Researcher: The target is a bacterial thioredoxin domain-containing protein, possibly one domain of a longer chain. The binder is a nanobody, numbered sequentially along its chain.

Target sequence: MREVTAVACAFLLGACVQSTQPEYTAERLTLEQLRTTPGFAWFDAEFRAYQPDTALVAQIRSAYVPGQHHFYVYVKPTCSCVGTQKLFPHFLRILAEAGVREEDCEIYAMHGTGDKHPHQNRFRIERLPSFYITSGADIRGSILGELPPDKTLEQIIVEALRP

Starting nanobody, the first template: QVQLQESGGGLVQAGGSLRLSCAASGSLWLLDSMGWYRQAPGKQRELVAAITIDGSTNYANSVKGRFTISRDNAANTVYLQMNSLKPEDTAVYYCNVRLDSATLGTQDYWGQGTQVTVSS

Structure prediction before any mutation:
Amino acid sequence: MREVTAVACAFLLGACVQSTQPEYTAERLTLEQLRTTPGFAWFDAEFRAYQPDTALVAQIRSAYVPGQHHFYVYVKPTCSCVGTQKLFPHFLRILAEAGVREEDCEIYAMHGTGDKHPHQNRFRIERLPSFYITSGADIRGSILGELPPDKTLEQIIVEALRP
Amino acid sequence: QVQLQESGGGLVQAGGSLRLSCAASGSLWLLDSMGWYRQAPGKQRELVAAITIDGSTNYANSVKGRFTISRDNAANTVYLQMNSLKPEDTAVYYCNVRLDSATLGTQDYWGQGTQVTVSS
Repeated sequence: MREVTAVACAFLLGACVQSTQPEYTAERLTLEQLRTTPGFAWFDAEFRAYQPDTALVAQIRSAYVPGQHHFYVYVKPTCSCVGTQKLFPHFLRILAEAGVREEDCEIYAMHGTGDKHPHQNRFRIERLPSFYITSGADIRGSILGELPPDKTLEQIIVEALRP
Repeated sequence: QVQLQESGGGLVQAGGSLRLSCAASGSLWLLDSMGWYRQAPGKQRELVAAITIDGSTNYANSVKGRFTISRDNAANTVYLQMNSLKPEDTAVYYCNVRLDSATLGTQDYWGQGTQVTVSS
């Protein structure tokens, strides 16, 4: 009996569902955190193992302009999907090989696509992972959830950086 | 690409202590290790201590137990605490940053060097 009238309290808990979904905010990560934190050992292993296309990386390195080009990464780190476990570390390895400055790359750990983040007026995150490549205000390239079937990460990045 | 700023050297009596620091900036995504080498007059540059990105350390036998390397990850700064200094520790100490690039190979960056002099 009392448990059911505590169910009136449970209905009060349901009514206390005024409801607000929790307001999650994306957490900004550094590559250092990803490479050194024990909970991210899977990331570092894949980051270190990836062998980027040398010729395309050289083109990316040549086309990249510090301060003009910027890279945005949105990821759900708890996903055991290919996008999180492969595409994400591979994208960052390519940037690293090309000599991209840390301040030109922002990495956001998301609880879900609804998280608040600093660039909500530029990027509508509907899939995870999502990658955006910009030149100034212009979005020059993106990878939204998965690669196109006929392109590599290196190809997308180099094309996004060409004038 | 990588800039290094060293500090902390100087003159000290035998048995004394010094702390060296080296702040690294630039593109450090491929950081493999940071460390310290030293070169005494007429000798080859030798490893003193290194610390890898995952925190593993390596010391020259001549400094084990007396020197401690540590790293402040947030500031990309490596420190060498040098205790129980001996005249044979007198050398120019160089900060080293090593990057492991799949496309460019191993890349070493060096500081300008800082003099450590241990008087008897």

The structures here are computed models, and every verdict on binding is computed from them, not measured.

Suppose Leu28 to Tyr, Ile53 to Met and Ser101 to Asp are introduced together into the binder. What happens to its binding?

Modeller: In the template, Leu28 grazes the target's Glu102, Ile53 packs against Arg35 and Thr36, and Ser101 hydrogen-bonds to Glu97. Binding is predicted to weaken greatly, and the mutant has no pose reliable enough to read. One likely factor is Asp101, whose negative charge would sit near the target's Glu97, but the three mutations aren't separated. The template stays.

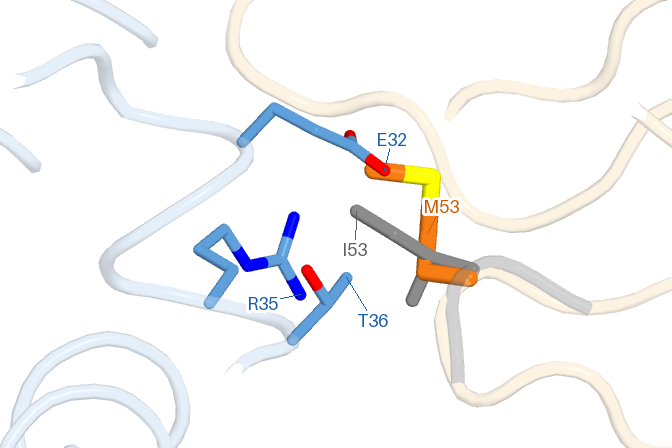
Ile53 to Met, laid onto the earlier design's pose, with the target's Glu32, Arg35 and Thr36 in blue, the old side chain gray and the new one orange. The close-ups each come from a single predicted structure, whose polar contacts are dashed; a bond that most other predictions lack is treated as absent in the text.

Researcher: Describe how the mutant with Ile53 to His and Ala102 to Lys binds compared with the template.

Modeller: Ile53 packs on the target's Arg35 and Thr36, while Ala102 offers only a backbone hydrogen bond to Glu97. The mutant is predicted to bind more tightly. Lys102 keeps that bond, and its side chain hydrogen-bonds to the backbone of the target's Arg48, Ala49 and Tyr50 and packs on Gln51 and Arg93. His53 makes only light contact, and Leu31 loses its backbone bond to Arg35. Probably the long, polar lysine reaches partners that alanine cannot, even with Arg93's like charge close by. Both mutations enter the template.

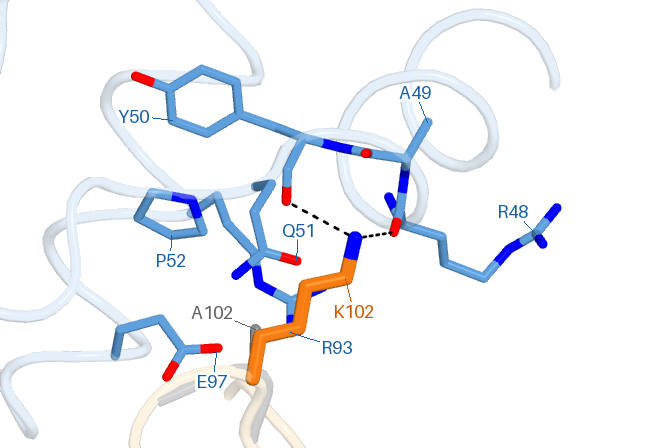
Ala102 to Lys, with the target's Arg48, Ala49, Tyr50, Gln51, Pro52, Arg93 and Glu97.

Researcher: If the template acquires Trp29 to Phe, Leu30 to Lys and Ser101 to Glu, which direction does binding move?

Modeller: Trp29 packs on the target's Leu31, Leu92, Leu95, Ala96, Glu102 and Cys105, with a side-chain hydrogen bond to Glu102 and a backbone one to Arg35. Leu30 packs on Phe47, Arg93, Ala96 and Glu97, and Ser101 hydrogen-bonds to Glu97. The predicted direction is sharply downward, with no dependable pose. Lys30 may be part of it, since it brings a positive charge to a greasy contact beside Arg93. The template is unchanged.

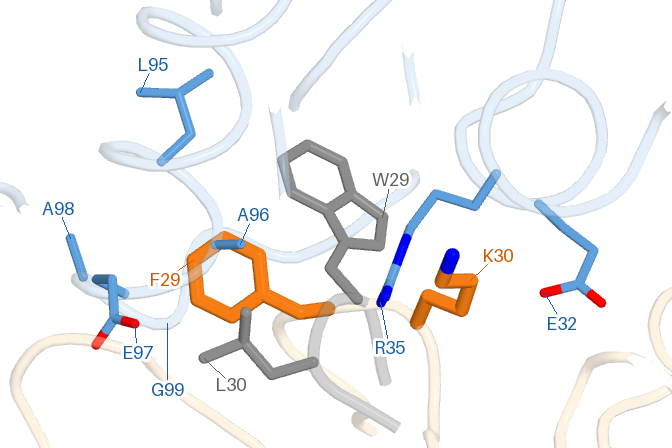
Trp29 to Phe and Leu30 to Lys, laid onto the earlier design's pose, with the target's Glu32, Arg35, Leu95, Ala96, Glu97, Ala98 and Gly99.

Researcher: Does the mutant with Lys102 to Thr and Thr103 to Phe bind the target less well than the template?

Modeller: Lys102 has the contacts just gained. Thr103 packs on the target's Thr54, Val57 and Glu97, its side chain hydrogen-bonds to Arg61 and Glu97, and its backbone bonds to Glu97 too. Yes, much less well, by prediction, and the model settles on no clear pose. Thr102 is probably too short to reach what lysine reaches, though Phe103 may share the blame. Neither mutation is kept.

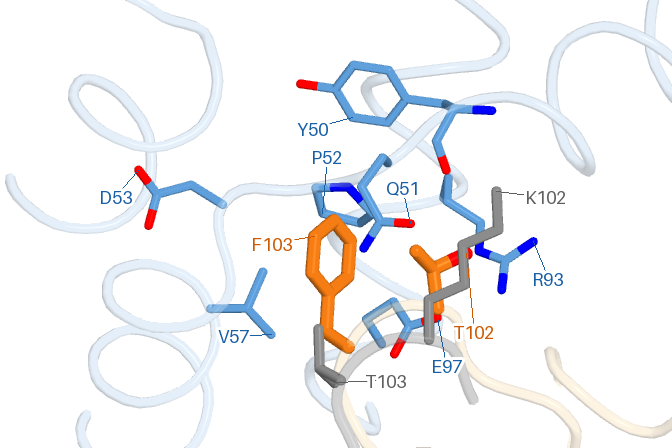
Lys102 to Thr and Thr103 to Phe, laid onto the earlier design's pose, with the target's Tyr50, Gln51, Pro52, Asp53, Val57, Arg93 and Glu97.

Researcher: Suppose Ser27 to Asn comes in, along with His53 to Ile, which restores the starting residue. What happens to binding?

Modeller: Ser27 packs on the target's Gly99 and hydrogen-bonds through its side chain to the backbone of Val100. His53 only skims Arg35 and Thr36. Binding is predicted to improve. Asn27 keeps the bond to Val100, Ile53 packs on Arg35, and Asp100 gains a backbone hydrogen bond to Arg93. Trp29 loses its bond to Glu102, and Lys102 moves off from Arg93. Greasy Ile53 may pack better than polar histidine, but the pair can't be untangled. Both join the template.

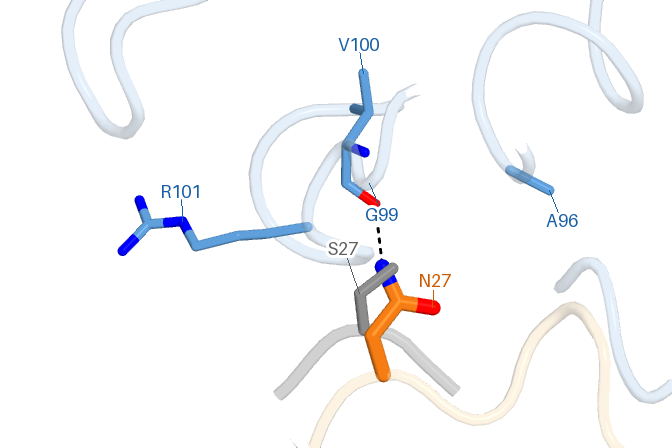
Ser27 to Asn, with the target's Ala96, Gly99, Val100 and Arg101.

Researcher: How does the mutant with Leu30 to Tyr and Ser101 to Arg bind compared with the template?

Modeller: Leu30 packs on the target's Phe47, Arg93, Ala96 and Glu97, and Ser101 hydrogen-bonds to Glu97. The mutant is predicted to bind far more weakly, without a trustworthy pose. Arg101 could attract Glu97, so charge there doesn't explain the drop; Tyr30 may simply be too bulky for leucine's place. The template holds.

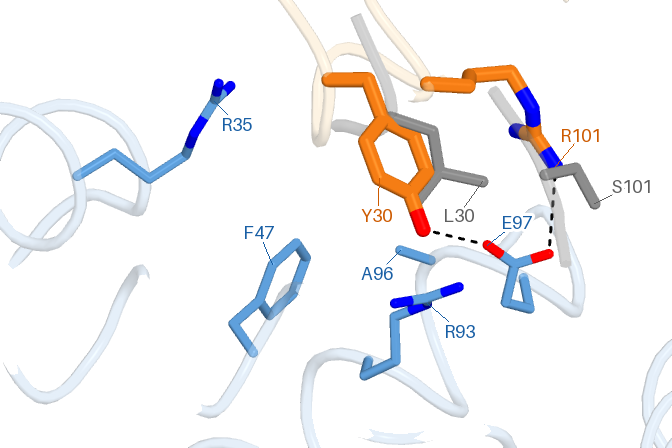
Leu30 to Tyr and Ser101 to Arg, with the target's Arg35, Phe47, Arg93, Ala96 and Glu97.

Researcher: Say the template takes on Leu31 to Phe and Ser101 to Thr. Which way does binding go?

Modeller: Leu31 lightly touches the target's Arg35, and Ser101 has its hydrogen bond to Glu97. Probably nowhere: the prediction is about level. Phe31 makes a backbone hydrogen bond to Arg35, while Thr101 loses the bond to Glu97 and just brushes Arg93 and Glu97. The gain and the loss may cancel. The template is left as it was.

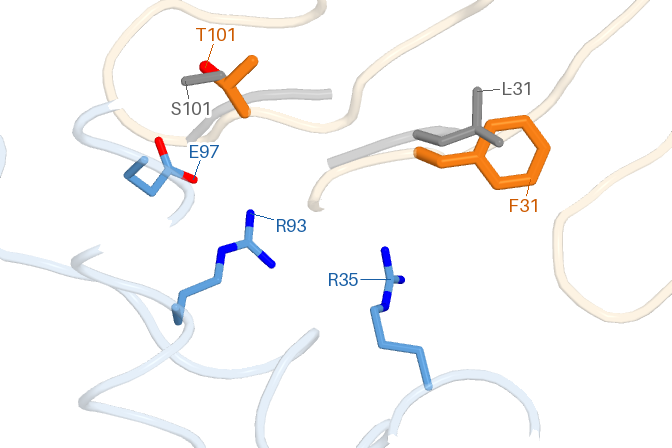
Leu31 to Phe and Ser101 to Thr, with the target's Arg35, Arg93 and Glu97.

Researcher: Does combining Trp29 to Phe with Ser101 to Tyr make binding worse than the template's?

Modeller: Trp29 packs on the target's Leu31, Leu95, Ala96, Glu102 and Cys105 and makes a backbone hydrogen bond to Arg35; Ser101 bonds to Glu97. Yes, much worse, according to the prediction, and no pose stands out. Phenylalanine is aromatic but smaller than tryptophan, so it may fill less of this greasy site. Tyr101 could also contribute. Both are dropped.

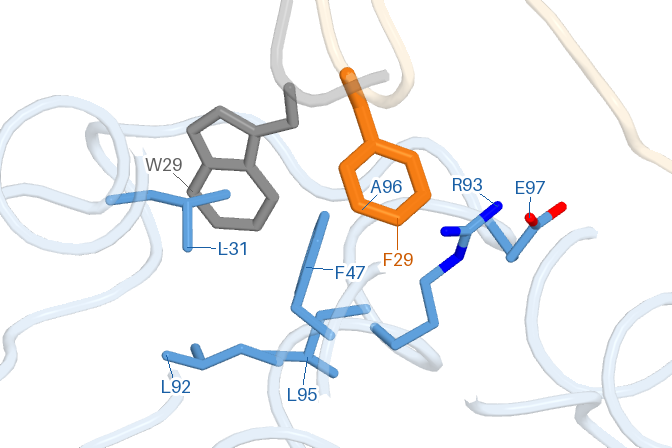
Trp29 to Phe, laid onto the earlier design's pose, with the target's Leu31, Phe47, Leu92, Arg93, Leu95, Ala96 and Glu97.

Researcher: Suppose Thr52 to Ser, Thr103 to Tyr and Thr106 to Pro are introduced. What becomes of binding?

Modeller: Thr52 and Thr106 have no steady contact with the target. Thr103 packs on Thr54, Val57 and Glu97, with side-chain hydrogen bonds to Arg61 and Glu97 and a backbone bond to Glu97. Binding is predicted to improve. Tyr103 gives up the side-chain bonds but keeps the backbone one, and packs on Thr54, Val57, Ala58 and Arg61. Trp29 now also packs on Arg101, and Asn73 on Thr36. Lys102 returns close to Arg93 and loses its bonds to the backbone of Arg48 and Ala49, while Leu104 leaves Arg61. Tyrosine's larger aromatic surface probably helps; Ser52 and Pro106 still touch nothing steadily, so their share is unknown. All three enter the template.

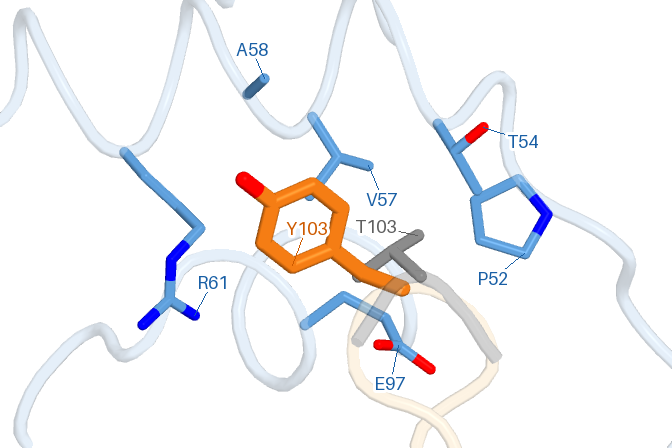
Thr103 to Tyr, with the target's Pro52, Thr54, Val57, Ala58, Arg61 and Glu97.

Researcher: How does the mutant with Leu30 to Gly and Lys102 to Met compare with the template?

Modeller: Leu30 packs on the target's Phe47, Arg93, Ala96 and Glu97. Lys102 packs on Gln51, Pro52, Arg93 and Glu97, with a backbone hydrogen bond to Glu97. The mutant is predicted to bind much more weakly, and its pose is too uncertain to interpret. Gly30 has no side chain to cover the greasy contact, which may matter, as may the loss of lysine. The template remains.

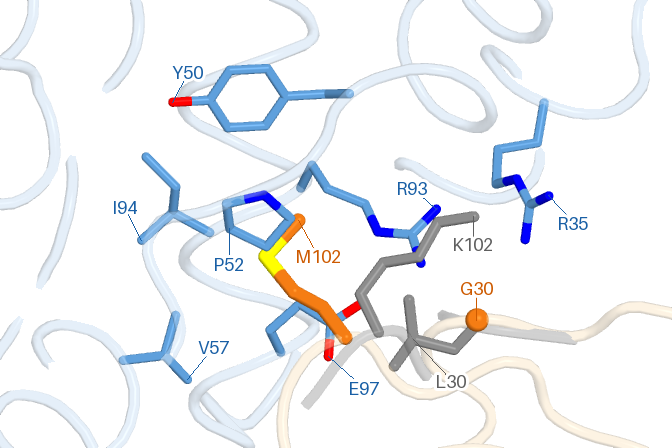
Leu30 to Gly and Lys102 to Met, laid onto the earlier design's pose, with the target's Arg35, Tyr50, Pro52, Val57, Arg93, Ile94 and Glu97.

Researcher: With Leu30 to Ile and Ser101 to Gly in the template, where does binding head?

Modeller: Leu30 has the same four partners, and Ser101 its hydrogen bond to Glu97. Steeply downward, the prediction says, again with no usable pose. Isoleucine is as greasy as leucine, so polarity isn't the reason; its different shape might be, but the contacts don't settle it. Neither mutation is carried forward.

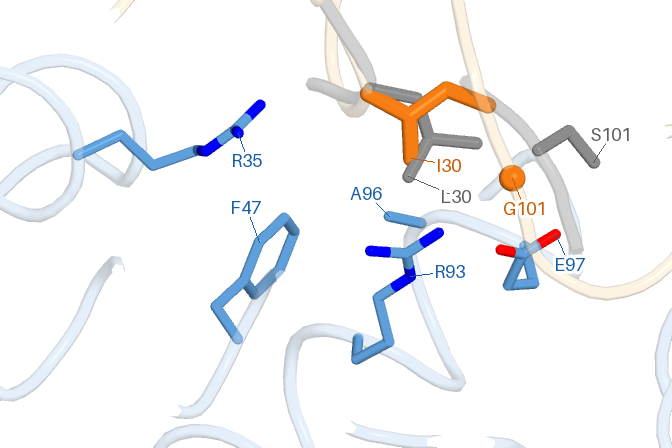
Leu30 to Ile and Ser101 to Gly, laid onto the earlier design's pose, with the target's Arg35, Phe47, Arg93, Ala96 and Glu97.

Researcher: And Leu30 to Phe with Tyr103 to Asp: does that bind less well than the template?

Modeller: Leu30 sits against the target's Phe47, Arg93, Ala96 and Glu97; Tyr103 packs on Thr54, Val57, Ala58 and Arg61 and has its backbone bond to Glu97. Yes, far less well, as predicted, and the pose can't be relied on. Asp103 would give up tyrosine's aromatic packing, a plausible cause, though Phe30 is not cleared. The template stands.

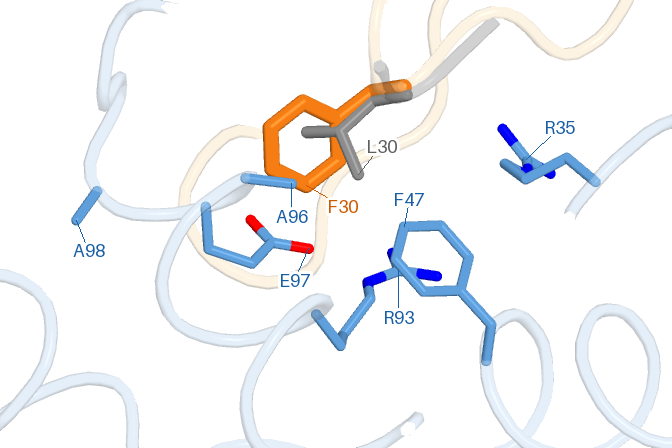
Leu30 to Phe, laid onto the earlier design's pose, with the target's Arg35, Phe47, Arg93, Ala96, Glu97 and Ala98.

Researcher: Suppose Ile53 to Pro and Asp100 to Glu are made together. What happens?

Modeller: Ile53 packs on the target's Arg35 and Thr36, and Asp100 makes a backbone hydrogen bond to Arg93. Binding is predicted to weaken greatly. Pro53 merely grazes the same two residues, Glu100 keeps its bond, Lys102 gains a side-chain bond to the backbone of Arg48, and Tyr103 leaves Thr54. Weaker packing at 53 may contribute, but these small changes don't account for so large a drop. Both are discarded.

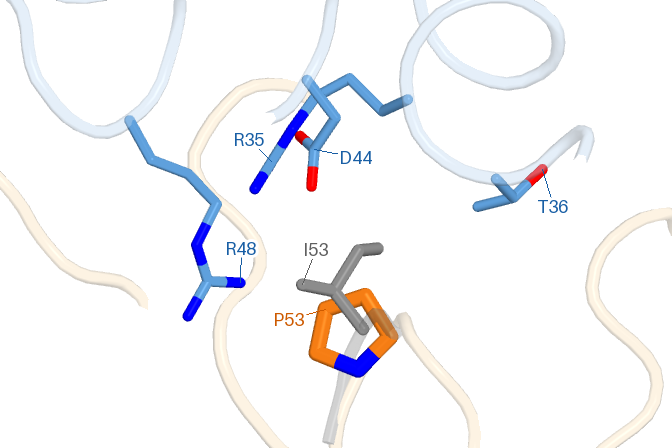
Ile53 to Pro, with the target's Arg35, Thr36, Asp44 and Arg48.

Researcher: Describe the binding of the mutant with Trp29 to Asn and Ile53 to Asn, against the template.

Modeller: Trp29 packs on the target's Leu31, Leu95, Ala96, Val100, Arg101, Glu102 and Cys105, with its backbone bond to Arg35; Ile53 packs on Arg35 and Thr36. The mutant is predicted to bind much more weakly, in a different pose. Asn29 just touches Thr25 and Ala26, and Asn53 has no steady contact. Small, polar asparagine probably can't replace tryptophan's broad greasy surface. The template is kept.

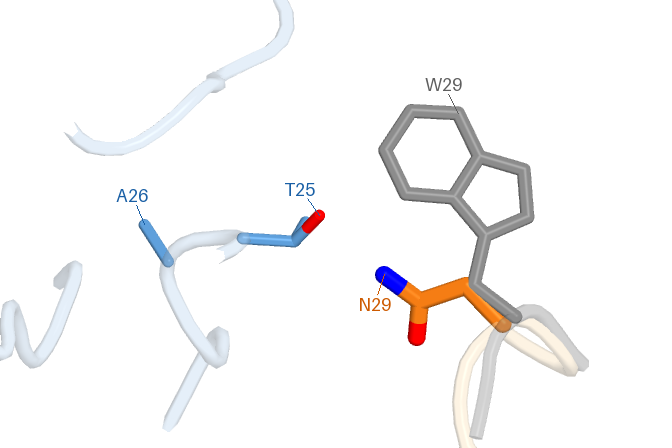
Trp29 to Asn, with the old binder laid onto the new pose and the target's Thr25 and Ala26 drawn.

Researcher: If the template acquires Ile53 to Trp, Asp100 to Glu and Tyr103 to Arg, which direction does binding move?

Modeller: Ile53 packs on the target's Arg35 and Thr36, Asp100 has its backbone bond to Arg93, and Tyr103 covers Thr54, Val57, Ala58 and Arg61 while its backbone bonds to Glu97. Downward, by prediction. Trp53 shifts to Asp44 and Arg48. Both backbone bonds survive, but Arg103 packs only on Thr54. Lys102 bonds to the backbone of Arg48 and moves off from Arg93, and Asn73 loses Thr36. Arg103 lies near the target's Arg61, so repulsion is a likely factor. None of the three is adopted.

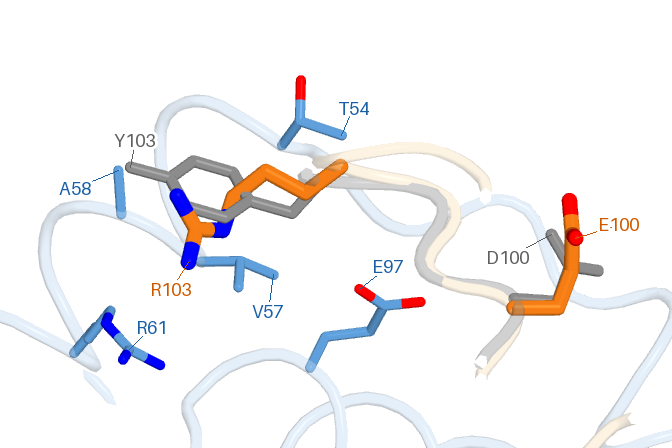
Asp100 to Glu and Tyr103 to Arg, with the target's Thr54, Val57, Ala58, Arg61 and Glu97.

Researcher: Does the mutant with Lys102 to Tyr and Tyr103 to Trp bind less well than the template?

Modeller: Lys102 packs on the target's Gln51, Pro52, Arg93 and Glu97, Tyr103 on Thr54, Val57, Ala58 and Arg61, and both make backbone bonds to Glu97. Yes, much less well, the model predicts, and the binder lands elsewhere. Tyr102 packs on His111 with a backbone bond to Glu27; Trp103 packs on Glu27, Phe40, Pro77, Thr78 and Ala109. Trp103 is still aromatic, so losing lysine's charged, flexible chain may matter more. The template doesn't change.

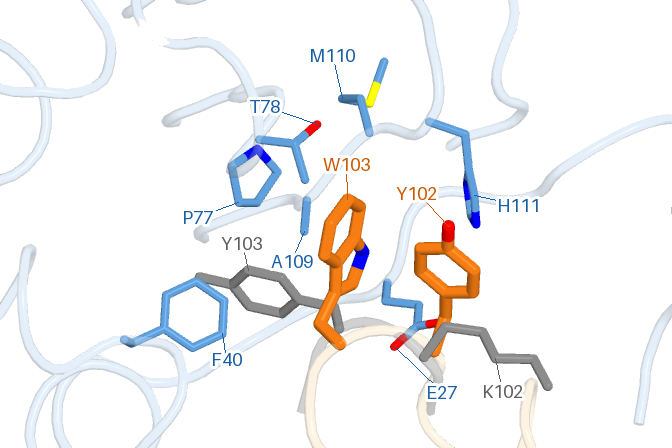
Lys102 to Tyr and Tyr103 to Trp, with the old binder laid onto the new pose and the target's Glu27, Phe40, Pro77, Thr78, Ala109, Met110 and His111 drawn.

Researcher: Suppose Ile53 to Glu and Tyr103 to Glu are introduced. What is the effect?

Modeller: Ile53 and Tyr103 have the template contacts already described. Binding is predicted to weaken greatly. Glu53 barely meets the target's Arg35 and Thr36. Glu103 forms a salt bridge with Arg61 but packs only on Thr54 and sits near Glu97. Lys102 bonds to the backbone of Arg48 and moves off from Arg93. The salt bridge probably can't repay the lost packing and the like charge of Glu97. Both are rejected.

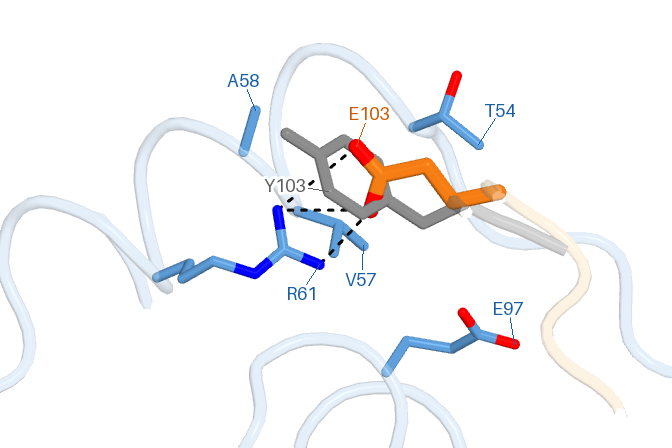
Tyr103 to Glu, with the target's Thr54, Val57, Ala58, Arg61 and Glu97.

Researcher: Which design is the best overall, and what does this target want from a binder?

Modeller: The best is the template set by Thr52 to Ser, Thr103 to Tyr and Thr106 to Pro. It also carries Ser27 to Asn and Ala102 to Lys, and is predicted to bind far better than the starting nanobody.

Final sequence: QVQLQESGGGLVQAGGSLRLSCAASGNLWLLDSMGWYRQAPGKQRELVAAISIDGSTNYANSVKGRFTISRDNAANTVYLQMNSLKPEDTAVYYCNVRLDSKYLGPQDYWGQGTQVTVSS

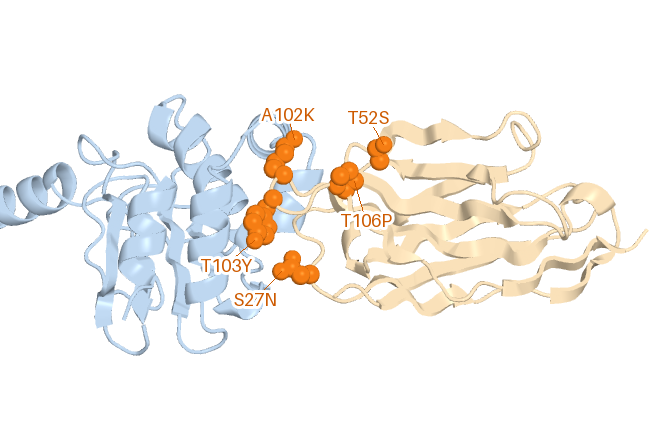
The whole final complex, target pale blue and binder pale orange, with the side chains that differ from the start as orange spheres.

Researcher: And the lessons, position by position?

Modeller: The predictions favor a large aromatic at 29, where tryptophan covers the target's Leu31, Leu95, Ala96 and Cys105; phenylalanine and asparagine both came with large losses. They favor leucine at 30, against Phe47 and Ala96: lysine, tyrosine, glycine, isoleucine and phenylalanine all fared much worse. At 53, greasy isoleucine suits Arg35 and Thr36 best so far, and proline, asparagine and glutamate are poor bets.

At 101, keep it small and polar. Serine bonds to Glu97 and threonine is tolerated, while acidic residues risk repulsion. At 102, a long, positive lysine is favored over alanine, threonine, methionine or tyrosine. At 103, tyrosine spreads over Thr54, Val57, Ala58 and Arg61; avoid charge there, since arginine meets Arg61 and acids meet Glu97. Asn27 usefully holds the backbone of Val100.

One doubt runs through all of this: every mutation was tested alongside at least one other, so these are leanings, not isolated effects.